# A minibinder on the surface of a Paramecium protein-disulfide reductase

The surface covered by this minibinder, on a protein-disulfide reductase from Paramecium, ran from the adjacent prolines of a CPPC motif, across a patch of methionine and phenylalanine side chains, to a helix carrying both charged and nonpolar residues. The 92-residue binder met it with its second and third helices.

Target sequence: MKNFSQFLSETLQEGNEIKTKPDFSKYQFWGLYFSASWCPPCRQFTGMLTNFYDEIRKSKTFEIVLVTHDENERDFIKYYQKMPWLAIPWTEKMAISQLTRICRPQTIPHLCIFDQEGNYVTCGARDDIAMYGMKAWNHWEDIAEERKKYRQK

Starting binder: QDEEYKEFIKELKEGIKIIEKNYKELKKIDFPKENRFQLTYIEQTLKELKETAKTLSEKPYNEKMEKYLKRILRYAREQLKHAPILIQIYKQ

Predicted complex (target, then binder):
């Protein structure tokens, strides 16, 4: 069983602060969000993701970690200021590169979801939220249950 | 090539018209409060696609723009797929 949280940097950015990464097992689901300020579709999806994030957290334990594809620190900082979730710090280039290689986003914006144990659930979460709204959560629960069932065989 | 580029822009503009028609239908539907962001996302994406299509129409072909054009076409195709589904889901 692979815990994808182990590929995160030891510290994460929360707003303007750098903190030790939290225990991701406290989140029923958490996501890796690949995005950049130079990408117009990313800017639009970030708005939708923020709405989903704010609404779902009223009743569920959910967290997102931005993996920036911005080309310089200034653009990253300006873009991340609009986001309510965590980020890989700009200086953690190895973590950013490794996460990008592991998740292999063909294009951005890209959102991958992991469960409480850090197991992979899906990388189709952008479409899930766009098509199902808040019911994307139930879809992820169904996927996670099917994956758990398959792992127990 | 310049003619292939113009055909991509034409395709994008035609797709935008279809998305806009679907958006007008979605606006008539009383979305659940917690899912209204789906409509807002389509509205904002439509605005961005229109601005992009206008900008691309006013500039000569540029190889750097090919990468962005492929991304814009992908997102236009996603909206073409998503909007009729949302109409079907929420019409009832």
């Amino acid at each position: 069983m692979k815990n994808f949280s182990q590929f995160l940097s030891e510290t994460l950015q929360e707003g303007n602060e750098i903190k030790t990464k939290p225990d991701f097992s406290k989140y029923q689901f958490w996501g890796l969000y690949f995005s950049a300020s130079w990408c117009p579709p990313c800017r639009q999806f970030t708005g939708m993701l923020t709405n989903f994030y704010d609404e779902i957290r009223k009743s569920k334990t959910f967290e997102i970690v931005l993996v920036t594809h911005d080309e310089n620190e200034r653009d990253f900082i300006k873009y991340y200021q609009k986001m309510p979730w965590l980020a890989i710090p700009w200086t953690e280039k190895m973590a950013i590169s490794q996460l990008t290689r592991i998740c292999r986003p063909q294009t951005i914006p890209h959102l991958c979801i992991f469960d409480q144990e850090g197991n992979y659930v899906t990388c189709g979460a952008r479409d899930d939220i766009a098509m199902y709204g808040m019911k994307a959560w139930n879809h992820w629960e169904d996927i996670a249950e099917e994956r758990k069932k398959y792992r127990q065989k | 090539q310049d003619e292939e580029y113009k055909e991509f822009i034409k395709e994008l503009k035609e797709g935008i018209k279809i998305i806009e028609k679907n958006y007008k239908e979605l606006k008539k539907i009383d979305f659940p409060k917690e899912n209204r962001f789906q409509l807002t996302y389509i509205e904002q994406t439509l605005k961005e696609l229109k601005e992009t299509a206008k900008t691309l129409s006013e500039k000569p072909y540029n190889e750097k723009m090919e990468k962005y054009l492929k991304r814009i076409l992908r997102y236009a195709r996603e909206q073409l797929k998503h909007a009729p589904i949302l109409i079907q889901i929420y019409k009832q």

Each mutant was made from, and compared with, the best design so far, called the reference. All structures and outcomes described here were computed, and none was measured.

## Helix 3 and the neighbourhood of target Q44

The first mutant, H82Y, replaced a histidine on binder helix 3 that rested against target M131. It ranked worse, and no reliable bound arrangement emerged. The larger ring may have been hard to accommodate beside the target helix.

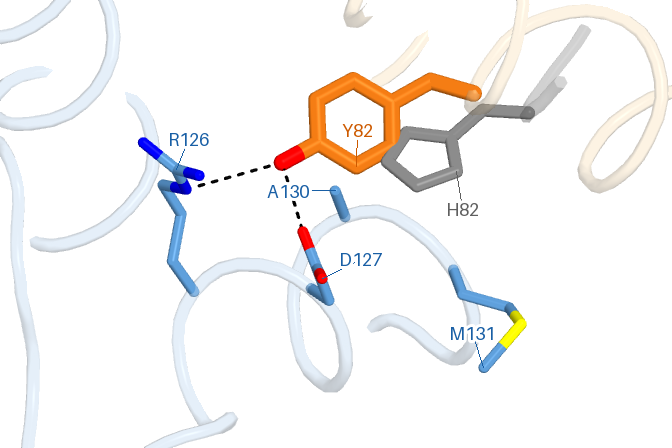
Binder H82Y near target R126, D127, A130 and M131, with the old side chain in gray, the new one in orange and target residues in blue. Throughout, dashed lines are the polar contacts of just the one model drawn; only those that persist from model to model count as bonds in the text.

On helix 2, Q44M changed a binder glutamine that only grazed the target's own Q44. The predicted effect was negative, and the binder's placement became uncertain. So faint a starting contact did not explain the loss.

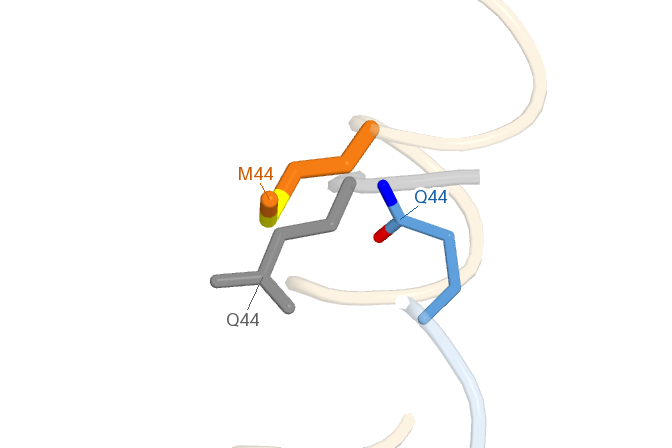
Binder Q44M beside target Q44.

Y75H and K81N were made together on helix 3, where binder Y75 lay against target P41 and binder K81 just reached target D127. Predicted binding was reduced, with no dependable model of the complex. A smaller, more polar ring might have covered the proline less well, but the mutations were not separated.

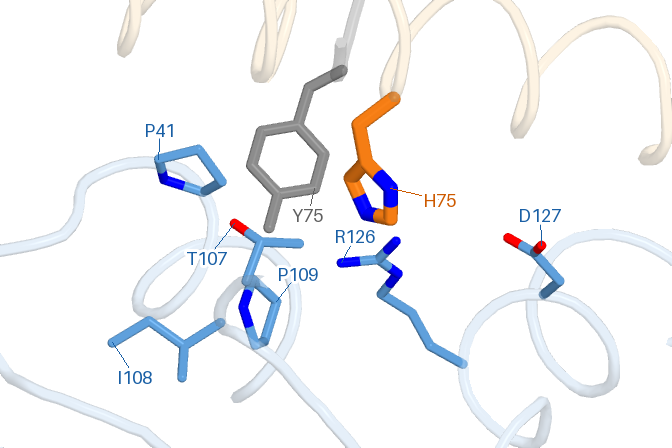
Y75H overlaid on the reference pose, with target P41, T107, I108 and R126.

Y41A removed a helix 2 ring that touched target Q44, F45, M48 and A130. This mutant was predicted to bind worse and could not be placed with confidence. Alanine's methyl group was probably too small to span that largely nonpolar surface.

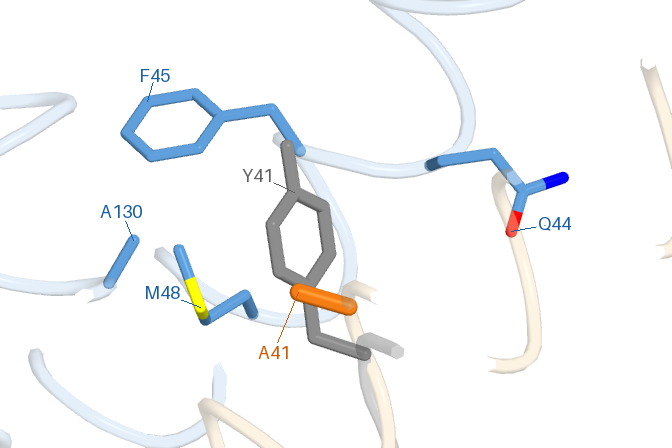
Y41A overlaid on the reference pose, with target Q44, F45, M48 and A130.

The next mutant combined I72V, shortening a side chain that met target P41, with H82M, at the contact with target M131. It ranked worse, leaving the starting design as the reference. Its binding geometry was unresolved, and either reduced packing on the proline or loss of the histidine could have been responsible.

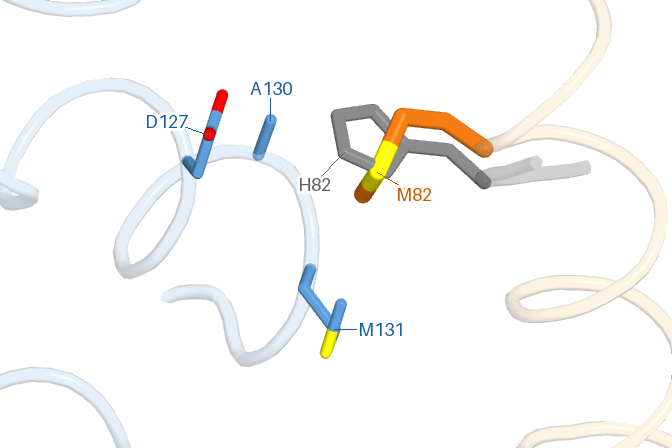
H82M with target D127, A130 and M131.

## The proline pair

Y75W exchanged the binder tyrosine on target P41 for tryptophan. Predicted affinity was far higher, and this mutant became the reference. W75 kept the P41 contact and extended to target P40 and Q44. Nearby, binder E48 gained a hydrogen bond to target Q44, and binder R71 settled against target P41. Proline rings pack well against aromatic faces, so the broader indole probably covered the pair more completely.

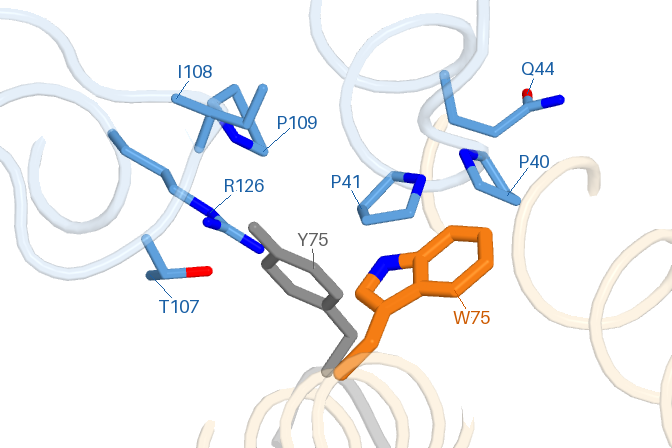
Y75W with target P40, P41, Q44 and nearby residues.

Y68R put arginine in place of a helix 3 tyrosine that leaned on target P40 in this reference. Predicted binding was reduced. R68 found no lasting partner on the target, and the newly gained contacts of binder E48 and R71 disappeared. A flexible, charged chain was likely a poor substitute for a ring against proline.

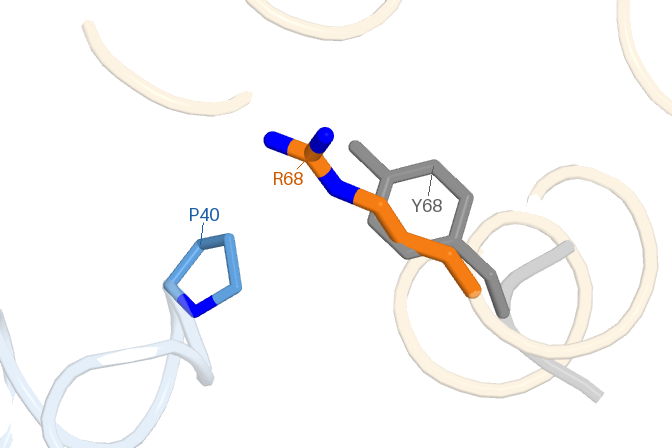
Y68R beside target P40.

## The nonpolar patch and the adjoining backbone

F37H altered a helix 2 phenylalanine nestled among target M48, N51, F52, I129, G133 and M134. The mutant ranked far worse and yielded no trustworthy pose. Histidine is aromatic too, but its smaller, polar ring presumably suited these mostly hydrophobic surroundings poorly.

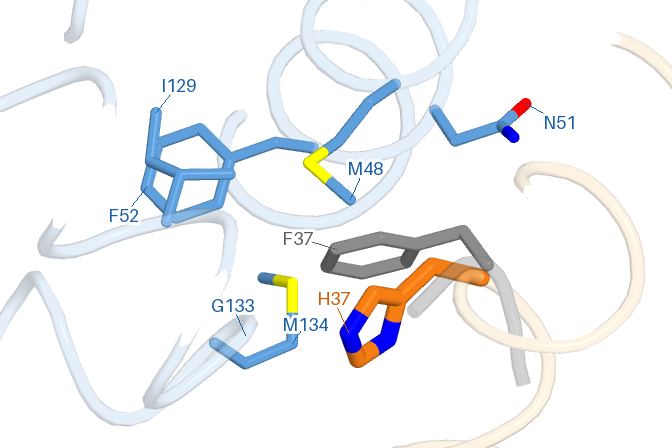
F37H among target M48, N51, F52, I129, G133 and M134.

Q38L came paired with I85F. Binder Q38 had hydrogen-bonded to the backbone of target A130 and M131 and touched G133, while binder I85 only brushed target M131. The predicted effect was strongly negative. L38 lay against target A130 and G133 without the hydrogen bonds, and F85 met target M131 and Y132. Binder H82 picked up target A130, but binder F37 lost target G133, binder Y41 lost target F45, and binder E48 lost its bond to target Q44. Leucine's side chain cannot satisfy polar backbone groups, a plausible cause, although the bulkier F85 could also have disturbed the fit.

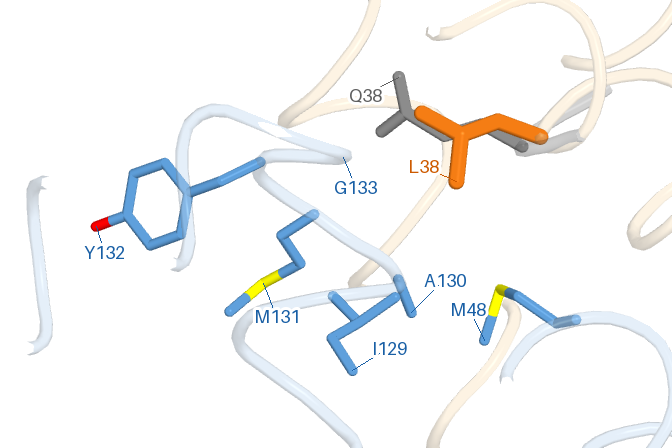
Q38L with target M48 and the stretch from I129 to G133.

## Along helix 2 and across to helix 3

Q44N and T52I changed two helix 2 residues: the glutamine that skimmed target Q44 and a threonine with no consistent target contact. Predicted binding was improved, and both mutations joined Y75W in the reference. N44 still made only glancing contact with target Q44, whereas I52 now reached target P40. Added hydrophobic packing on that proline offered a likely explanation, though neither mutation was tested alone.

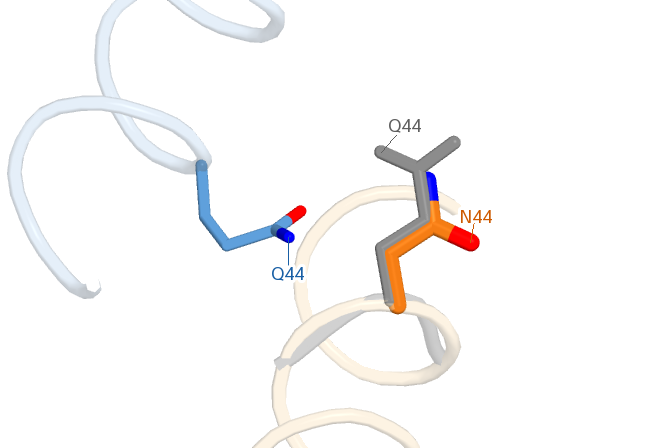
Binder Q44N beside target Q44.

F37H, in the nonpolar patch, was then combined with R74E, at a binder arginine that lay against target T107 and hydrogen-bonded to it. Predicted affinity was far lower, and the complex was too uncertain to interpret. Because F37H had already caused a large loss alone, this revealed little about the charge reversal.

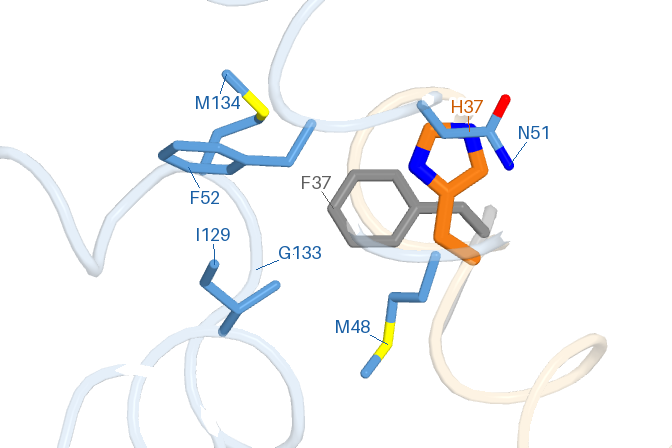
F37H overlaid on the reference pose, with target M48, F52, I129 and M134.

Another mutant joined Q38M, at the glutamine bonded to the target backbone, with Y90F, at a helix 3 tyrosine on the fringe of target Y132. It was predicted to bind far worse, with no well-defined placement. Methionine, like leucine, lacks glutamine's amide. Both results pointed toward the backbone hydrogen bonds, but each involved a second mutation.

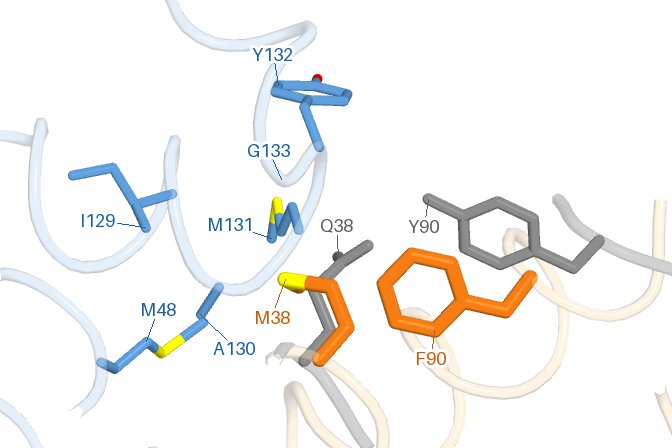
Q38M and Y90F with target M48 and residues I129 to G133.

F37M placed a flexible hydrophobic chain where the binder phenylalanine had met target M48, F52, I129 and their neighbours. Predicted binding was greatly reduced, and no convincing pose was found. Taken with F37H, this suggested that neither hydrophobicity nor a ring was sufficient, and that the site favored phenylalanine's combination of size, flatness and nonpolar character.

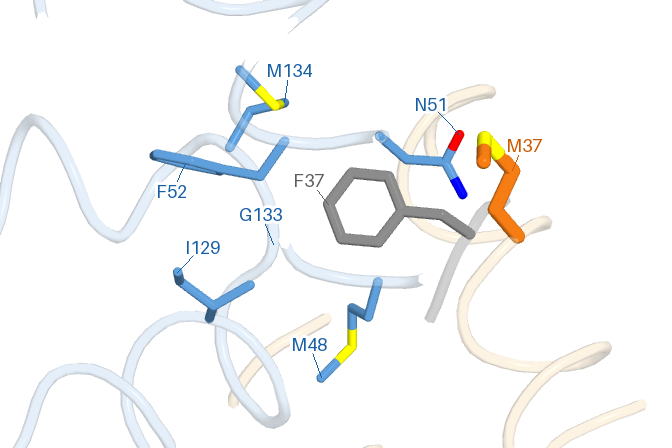
F37M overlaid on the reference pose, with target M48, F52, I129 and M134.

## The contact face of helix 3

I85Q introduced a polar side chain at a binder position that, in this reference, rested on target M131. Predicted binding was essentially unchanged, and the reference kept I85. Q85 still touched M131. Binder N35 gained contact with target G133, and binder H82 formed a hydrogen bond to the backbone of target A130. Binder R71 and R74 lost their packing on target P41 and T107, respectively, while binder E78 no longer sat near the like-charged target D127. These shifts may have cancelled, with glutamine's methylene groups standing in for isoleucine.

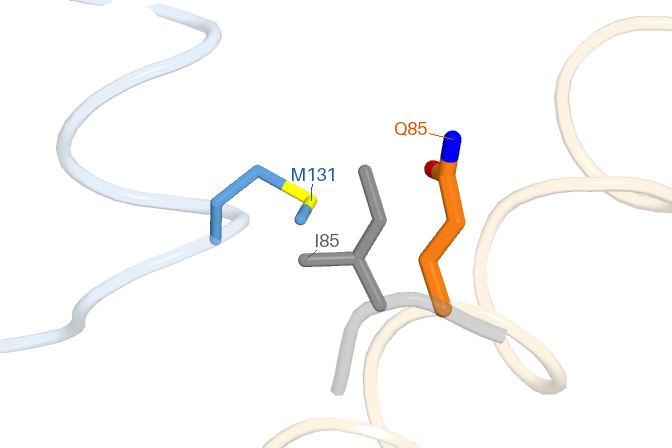
I85Q beside target M131.

W75F reduced the size of the binder ring that covered target P40, P41 and Q44. The mutant ranked worse. F75 retained both prolines but lost target Q44. Binder E48 gained packing against that glutamine, while binder R71 lost target P41 and binder H82 stopped packing against target D127. Tyrosine had also fallen short of target Q44, so tryptophan's advantage probably lay in its greater reach.

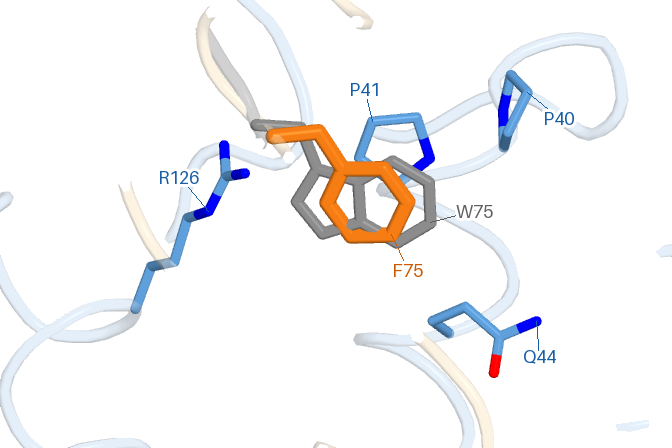
W75F with target P40, P41, Q44 and R126.

## The whole interface

The best design carried Q44N, T52I and Y75W. It ranked far better than the start, and its interface was predicted with confidence.

Final binder: QDEEYKEFIKELKEGIKIIEKNYKELKKIDFPKENRFQLTYIENTLKELKEIAKTLSEKPYNEKMEKYLKRILRWAREQLKHAPILIQIYKQ

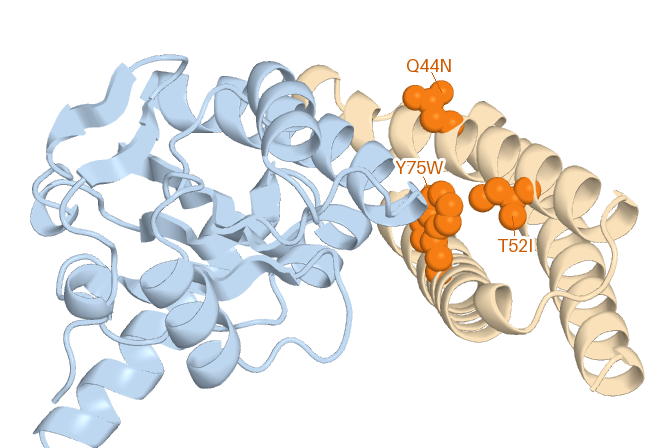
The final complex, with the target in pale blue, the binder in pale orange and side chains that differ from the start as orange spheres.

The predictions favored broad, nonpolar coverage of target P40 and P41, with tryptophan at binder position 75 and tyrosine at 68. Isoleucine at 52 added to that coverage and was favored together with asparagine at 44. On the patch around target M48, they favored phenylalanine at binder position 37 and tyrosine at 41. Beside these, glutamine at 38 supplied an amide for the backbone of target A130 and M131, although the evidence for its importance came from double mutants. Histidine remained the preferred residue at binder position 82, whereas 85 accepted either isoleucine or glutamine.

The predictions argued against shrinking the binder's rings at 41 and 75, replacing F37 with a polar or flexible side chain, and introducing arginine at 68, tyrosine at 82 or methionine at 44. They also cautioned against trading the hydrogen bonds of binder Q38 for hydrophobic contact.